# Side-chain changes in a nanobody designed against methionyl-tRNA synthetase

Target, methionyl-tRNA synthetase: MSHSEVYKWFELYFPQYAGDKVETWFQNGKNSIRIRQKNHQEFIFTFNNEGNWRFETVESFMNGLRGGKK

Starting nanobody (VHH): EVQLLESGGGEVQPGGSLRLSCAASGFAVSDHVMSWYRQAPGKQREWVSTINTVGKTYYAESVKGRFTISRDNAKNTLYLQMSSLRAEDTAVYYCATYIASPTPGVRIGRLYWGQGTLVTVKP

Co-folded model of the target and the binder:
Amino acid sequence: MSHSEVYKWFELYFPQYAGDKVETWFQNGKNSIRIRQKNHQEFIFTFNNEGNWRFETVESFMNGLRGGKK
Amino acid sequence: EVQLLESGGGEVQPGGSLRLSCAASGFAVSDHVMSWYRQAPGKQREWVSTINTVGKTYYAESVKGRFTISRDNAKNTLYLQMSSLRAEDTAVYYCATYIASPTPGVRIGRLYWGQGTLVTVKP
Repeated sequence: MSHSEVYKWFELYFPQYAGDKVETWFQNGKNSIRIRQKNHQEFIFTFNNEGNWRFETVESFMNGLRGGKK
Repeated sequence: EVQLLESGGGEVQPGGSLRLSCAASGFAVSDHVMSWYRQAPGKQREWVSTINTVGKTYYAESVKGRFTISRDNAKNTLYLQMSSLRAEDTAVYYCATYIASPTPGVRIGRLYWGQGTLVTVKP
């Protein structure tokens, strides 16, 4: 889906983090956007057509990319 | 325990109307994003409509103006009012909500589906 559609799903699922709280958002890969809040916090939202989604801090996203085992 | 039970499906003539219901238990429908999906034979499930926790509604372009999603919080029930039905609306309709896994620093939402109710629009 387009990144504009991903943002619409973010707004739908997390209205408390959307709207006037958002400074800007931009692409973060396939079906994924990065959202910058006016308070400078940043989140990653990833959505697919089946309604599954992941919403996380940028820190959590970066830790997942490193793939550490415990 | 989360349960979703759809009802109200059946056969209808083109141009007809039908109201689907989804009785929810184990959670309050007002606290969750609630959706309708449908699956026609041989096709992938497709999104139909969603109502979010603040009551804002969203529709697929193919059903906009013909279908209305709503909920009755006192009855803990989600509805889909369908009108101007067409043959291409024939499908099993599913009520859905997300089940979120709490993980530190991340939320992962997965849709939970009911068993579905069949809507058949006659030729």

Residues are numbered sequentially along each chain, without an antibody numbering scheme. The site combined a target helix bearing Trp9, Leu12 and Tyr13 with a strand running from Gly51 to Thr57. The binder's CDR1, CDR2 and framework Trp47 lay against the helix, while CDR3 ran along the strand through backbone hydrogen bonds.

All structures and effects of sequence changes were computed rather than measured. Each variant was made from, and compared with, the best design so far, called the working design. Changed residues always belong to the binder.

## 1. Tyr98Phe and Ile108Phe

Tyr98Phe with Ile108Phe, both in CDR3, was strongly disfavored by the calculation. Tyr98 had rested against target Tyr13 and Trp53, and Ile108 against target Arg54, but the variant could not be placed reliably. Either the lost hydroxyl or the added bulk at 108 may have been responsible.

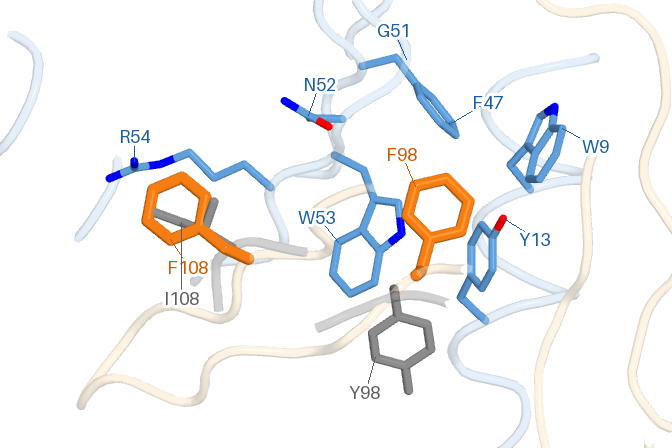
Tyr98Phe and Ile108Phe near target Tyr13, Trp53 and Arg54, with old side chains gray, new ones orange and target residues blue. Each close-up shows one of several predicted models, with close polar atoms joined by dashes; some don't hold up in repeat predictions, and the text doesn't count them.

## 2. Tyr98Asn and Leu111Met

Tyr98Asn with Leu111Met in CDR3 improved predicted binding, and both entered the working design. Asn98 kept the contacts with target Tyr13 and Trp53 and added hydrogen bonds to Trp53 and the Gly51 backbone. Met111, like leucine, touched target Gly51 and bonded through its backbone to target Asn52. Binder Ala100 also gained contact with Trp53. The new hydrogen bonds offered a plausible explanation, although neither change was tested alone.

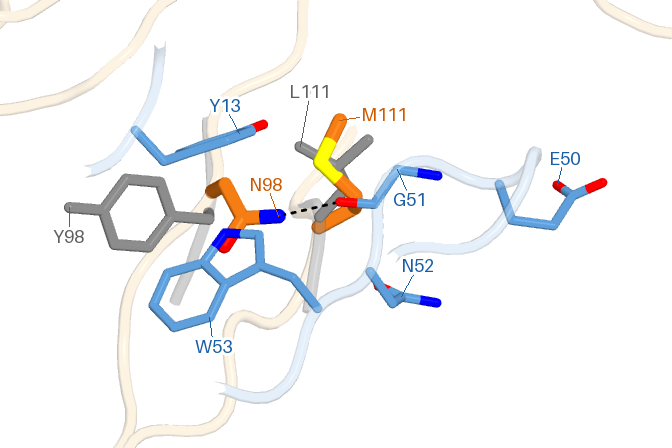
Tyr98Asn and Leu111Met beside target Tyr13, Gly51, Asn52 and Trp53.

## 3. Arg107Leu

Arg107Leu in CDR3 was predicted to be advantageous and was carried forward. Leucine gave up arginine's hydrogen bond to target Tyr17 but extended the packing from Trp53 to Phe14 and Phe55, keeping the backbone bond to Phe55. This aromatic patch of the target probably suited a compact hydrocarbon better than a long, charged side chain.

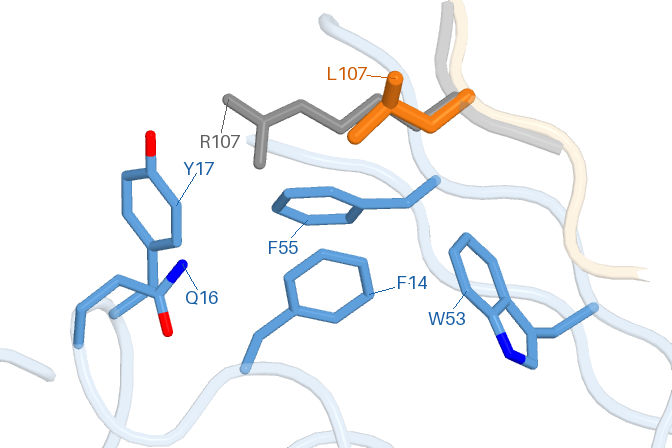
Arg107Leu among target Phe14, Tyr17, Trp53 and Phe55.

## 4. Asn52Glu

Asn52Glu in CDR2 scored far below the working design. Binder Asn52 had lain against target Leu12 and hydrogen-bonded to its backbone, whereas the variant had no dependable modelled position. Glutamate is longer, charged and unable to donate a side-chain hydrogen bond, any of which could have mattered.

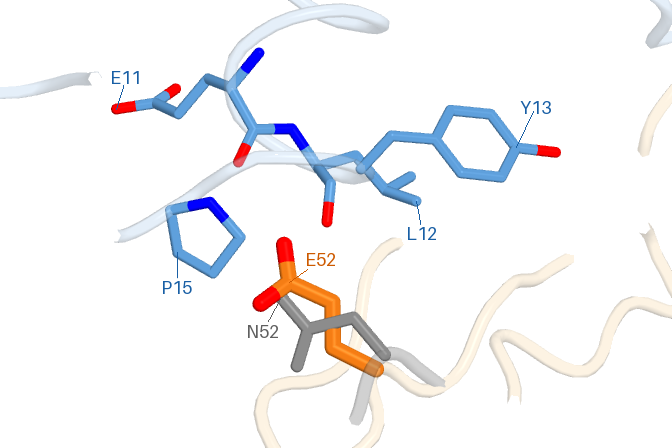
Asn52Glu, overlaid on the earlier design's pose, near target Glu11, Leu12, Tyr13 and Pro15.

## 5. Asn52Met and Arg110His

The predicted effect of Asn52Met in CDR2 with Arg110His in CDR3 was strongly negative, and the arrangement of the complex became uncertain. Arg110 had only grazed target Asn52. Methionine could not reproduce the amide's bond to the target Leu12 backbone, a possible cause, but the two effects were not separated.

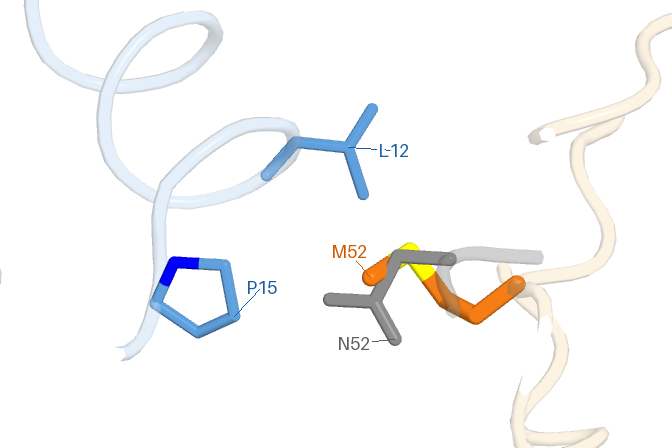
Asn52Met beside target Leu12 and Pro15.

## 6. Leu107Asp

Leu107Asp reduced predicted binding. Aspartate retained the backbone bond to target Phe55 and the contact with Trp53, but lost leucine's packing against Phe14 and Phe55. Side chains of both charges had now fared worse than leucine, suggesting a preference for nonpolar surface here.

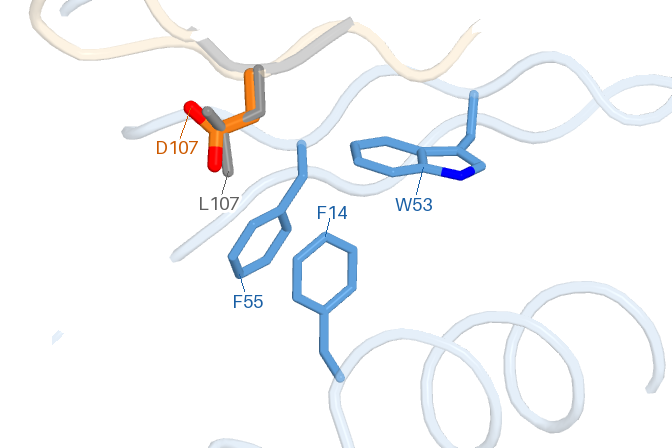
Leu107Asp with target Phe14, Trp53 and Phe55.

## 7. Asn98Leu and Arg110Leu

Asn98Leu with Arg110Leu was predicted to be severely damaging, and no reliable complex emerged. Leucine resembles asparagine in size but cannot make its hydrogen bonds to target Gly51 and Trp53. That loss may have contributed, as may the removal of Arg110, despite its marginal contact with the target.

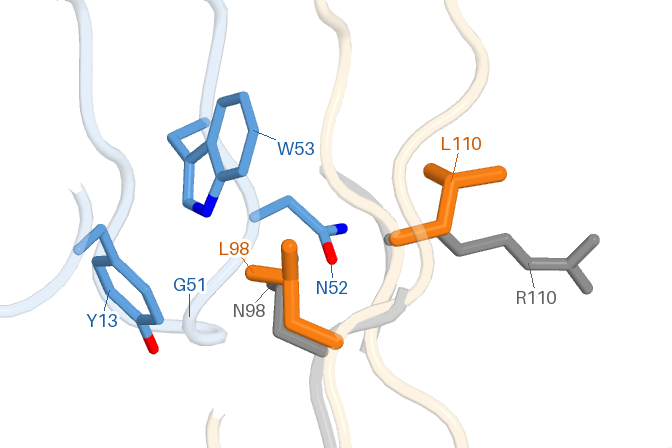
Asn98Leu and Arg110Leu near target Tyr13, Gly51, Asn52 and Trp53.

## 8. Asn98Gln

Asn98Gln scored below the working design. Glutamine still met target Tyr13 and Trp53 and bonded to the Gly51 backbone, but it hydrogen-bonded to Tyr13 in place of Trp53. Binder Ala100 also lost its contact with Trp53. The extra methylene apparently disturbed the fit around that ring.

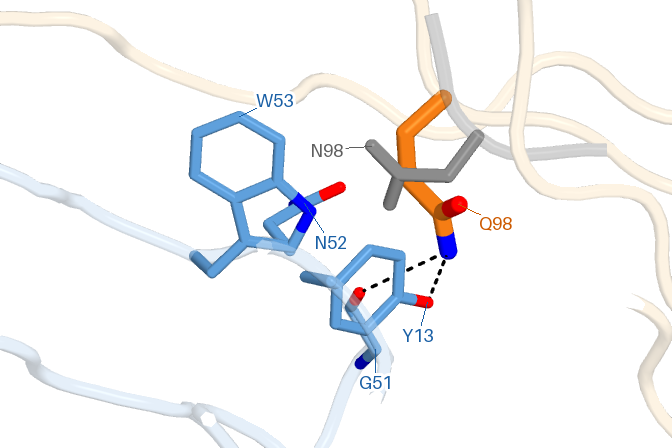
Asn98Gln beside target Tyr13, Gly51 and Trp53.

## 9. Gly105Arg

The calculation disfavored Gly105Arg in CDR3. In the working design, glycine made only glancing contact with target Glu56, Thr57 and Ser60. Arginine also brushed Phe55 and Asn63 without forming anything firm. These contacts did not explain the decline, though the loop may have benefited from glycine's backbone freedom.

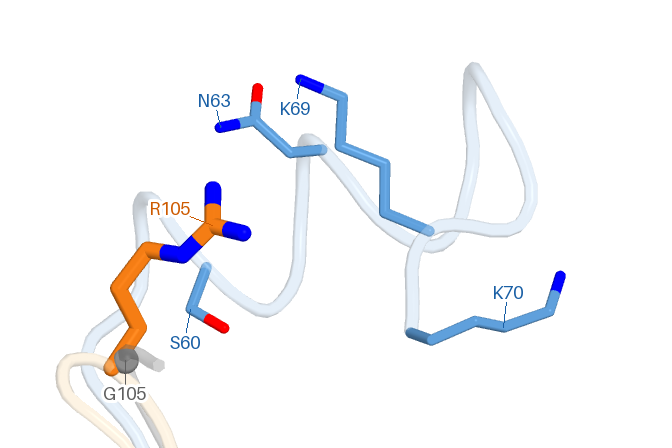
Gly105Arg with target Ser60, Asn63, Lys69 and Lys70.

## 10. Ser101Thr

Ser101Thr in CDR3 scored above the working design and was retained. Neither residue touched the target consistently, but binder Asn98 gained a hydrogen bond to target Tyr13. The effect was therefore probably indirect, perhaps because the branched threonine restricted the shape of the loop.

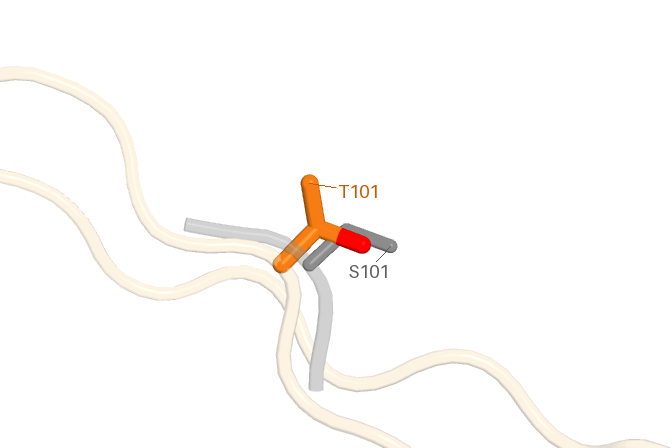
Ser101Thr, with no target residue close enough to be drawn.

## 11. Ala100Ser

Ala100Ser in CDR3 had a negative predicted effect. Both side chains lay against target Trp53, but with serine the bond from binder Asn98 to target Tyr13 disappeared. A hydroxyl may have been a poorer partner for the indole surface than a plain methyl group.

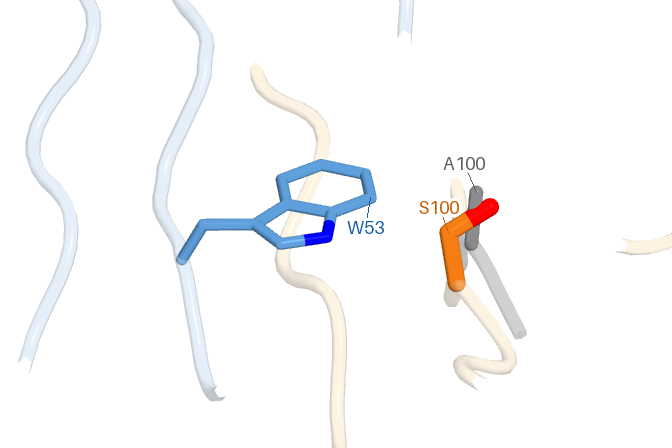
Ala100Ser beside target Trp53.

## 12. Val33Phe and Gly109Trp

Val33Phe in CDR1 with Gly109Trp in CDR3 greatly reduced predicted binding and left the binder without a trustworthy placement. Val33 had nestled against target Leu12 and Tyr13, and Gly109 had paired backbone to backbone with target Trp53. A large ring could have crowded either spot, and the variant did not show which.

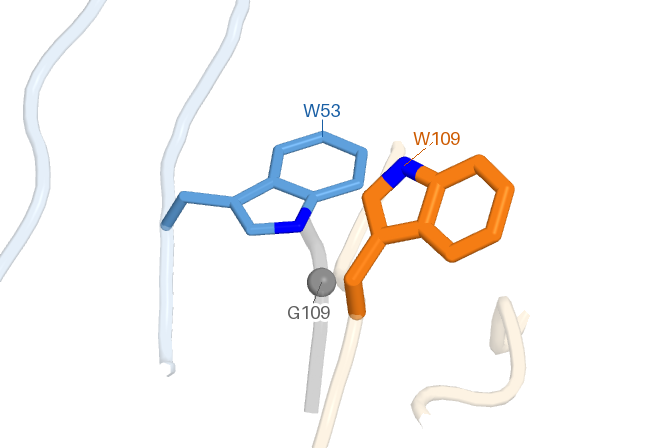
Gly109Trp, overlaid on the earlier design's pose, beside target Trp53.

## 13. Met111Tyr

Met111Tyr was heavily disfavored by the calculation. Tyrosine preserved the contacts with target Gly51 and Asn52 and added a hydrogen bond to Tyr13. However, binder Asn98 lost its bonds to both Tyr13 and the Gly51 backbone. The ring seemed to gain its own bond at the expense of a more valuable network.

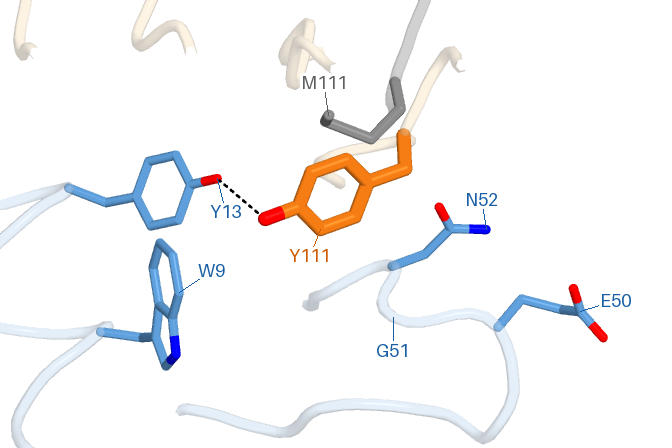
Met111Tyr near target Trp9, Tyr13, Gly51 and Asn52.

## 14. Lys56Arg

Lys56Arg in CDR2 left predicted binding essentially unchanged and was not adopted. Lysine had no persistent target contact, and arginine only skimmed target Pro15. This was consistent with a charge-preserving exchange at the rim of the interface.

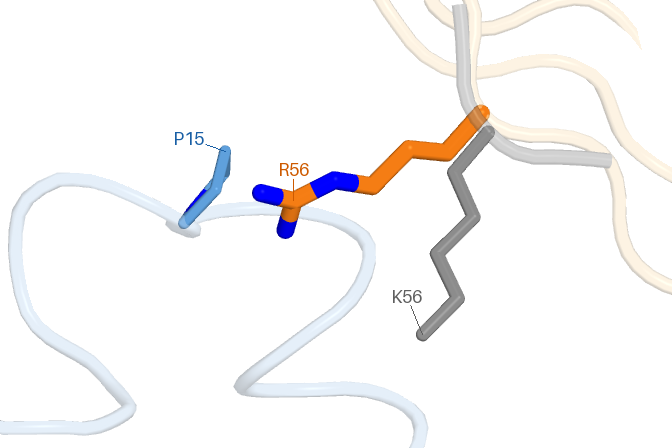
Lys56Arg near target Pro15.

## 15. Asn52Gly

Asn52Gly was predicted to be damaging. Removing the side chain eliminated both the packing and the hydrogen bond at target Leu12. Binder Val54 also lost contact with target Pro15, and binder Asn98 its bond to target Tyr13, suggesting that the asparagine helped seat the wider interface against the helix.

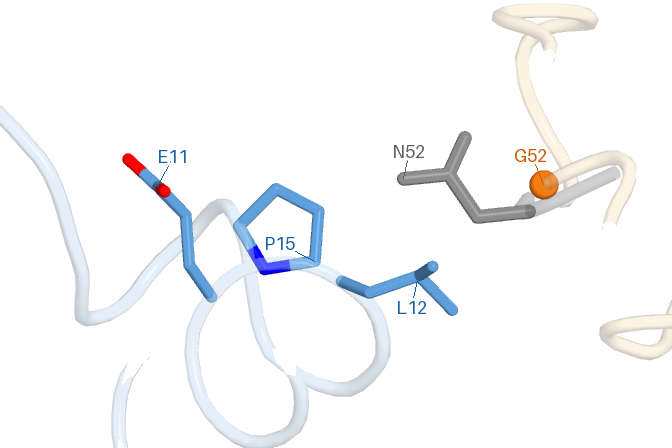
Asn52Gly with target Glu11, Leu12 and Pro15.

## 16. Ala100Val

Ala100Val was favored by the calculation and joined the working design. Valine rested on target Trp53 as alanine had, so no new partner accounted for the gain. The order of valine above alanine above serine suggested that more nonpolar surface against the indole was helpful.

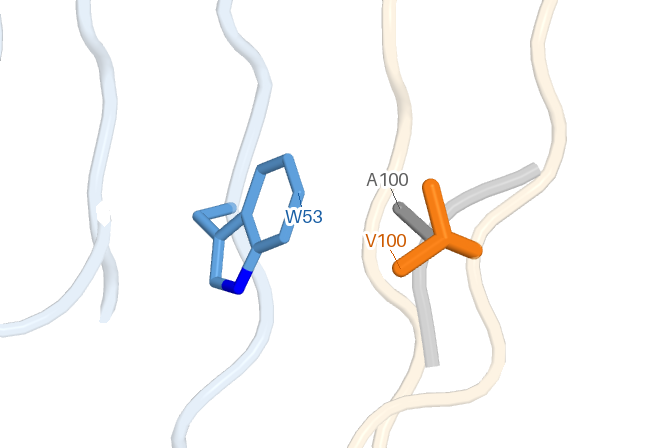
Ala100Val beside target Trp53.

## Final design and target preferences

Variant 16 was the best overall. It carried Tyr98Asn, Ala100Val, Ser101Thr, Arg107Leu and Leu111Met, all in CDR3, scored far above the start and had a confidently predicted interface.

Final sequence: EVQLLESGGGEVQPGGSLRLSCAASGFAVSDHVMSWYRQAPGKQREWVSTINTVGKTYYAESVKGRFTISRDNAKNTLYLQMSSLRAEDTAVYYCATNIVTPTPGVLIGRMYWGQGTLVTVKP

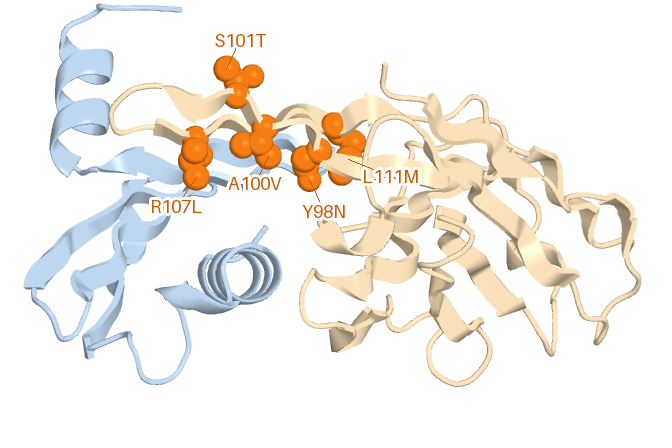
The final complex, with the target pale blue, the binder pale orange and side chains that differ from the start as orange spheres.

The predictions favored a CDR3 that paired with the target strand through the backbones of Gly105, Leu107 and Gly109 and covered the nearby aromatic rings with medium-sized aliphatic side chains. Binder Leu107 met target Phe14, Trp53 and Phe55, and binder Val100 met Trp53. At position 98, they favored a short amide able to hydrogen-bond to target Tyr13, Trp53 and Gly51, accompanied by Met111 and, away from the target, Thr101. On the helix side, binder Val33, Trp47, Thr50 and Tyr58 supplied packing, and binder Asn52, bonded to the target Leu12 backbone, outperformed every replacement tried.

The predictions argued against charge at 107, serine at 100, a longer amide at 98, arginine at 105 and tyrosine at 111. Aromatic residues at 33, 108 and 109, nonpolar residues at 98 and replacements of Arg110 were also disfavored, but only in paired changes, so their individual costs remained uncertain.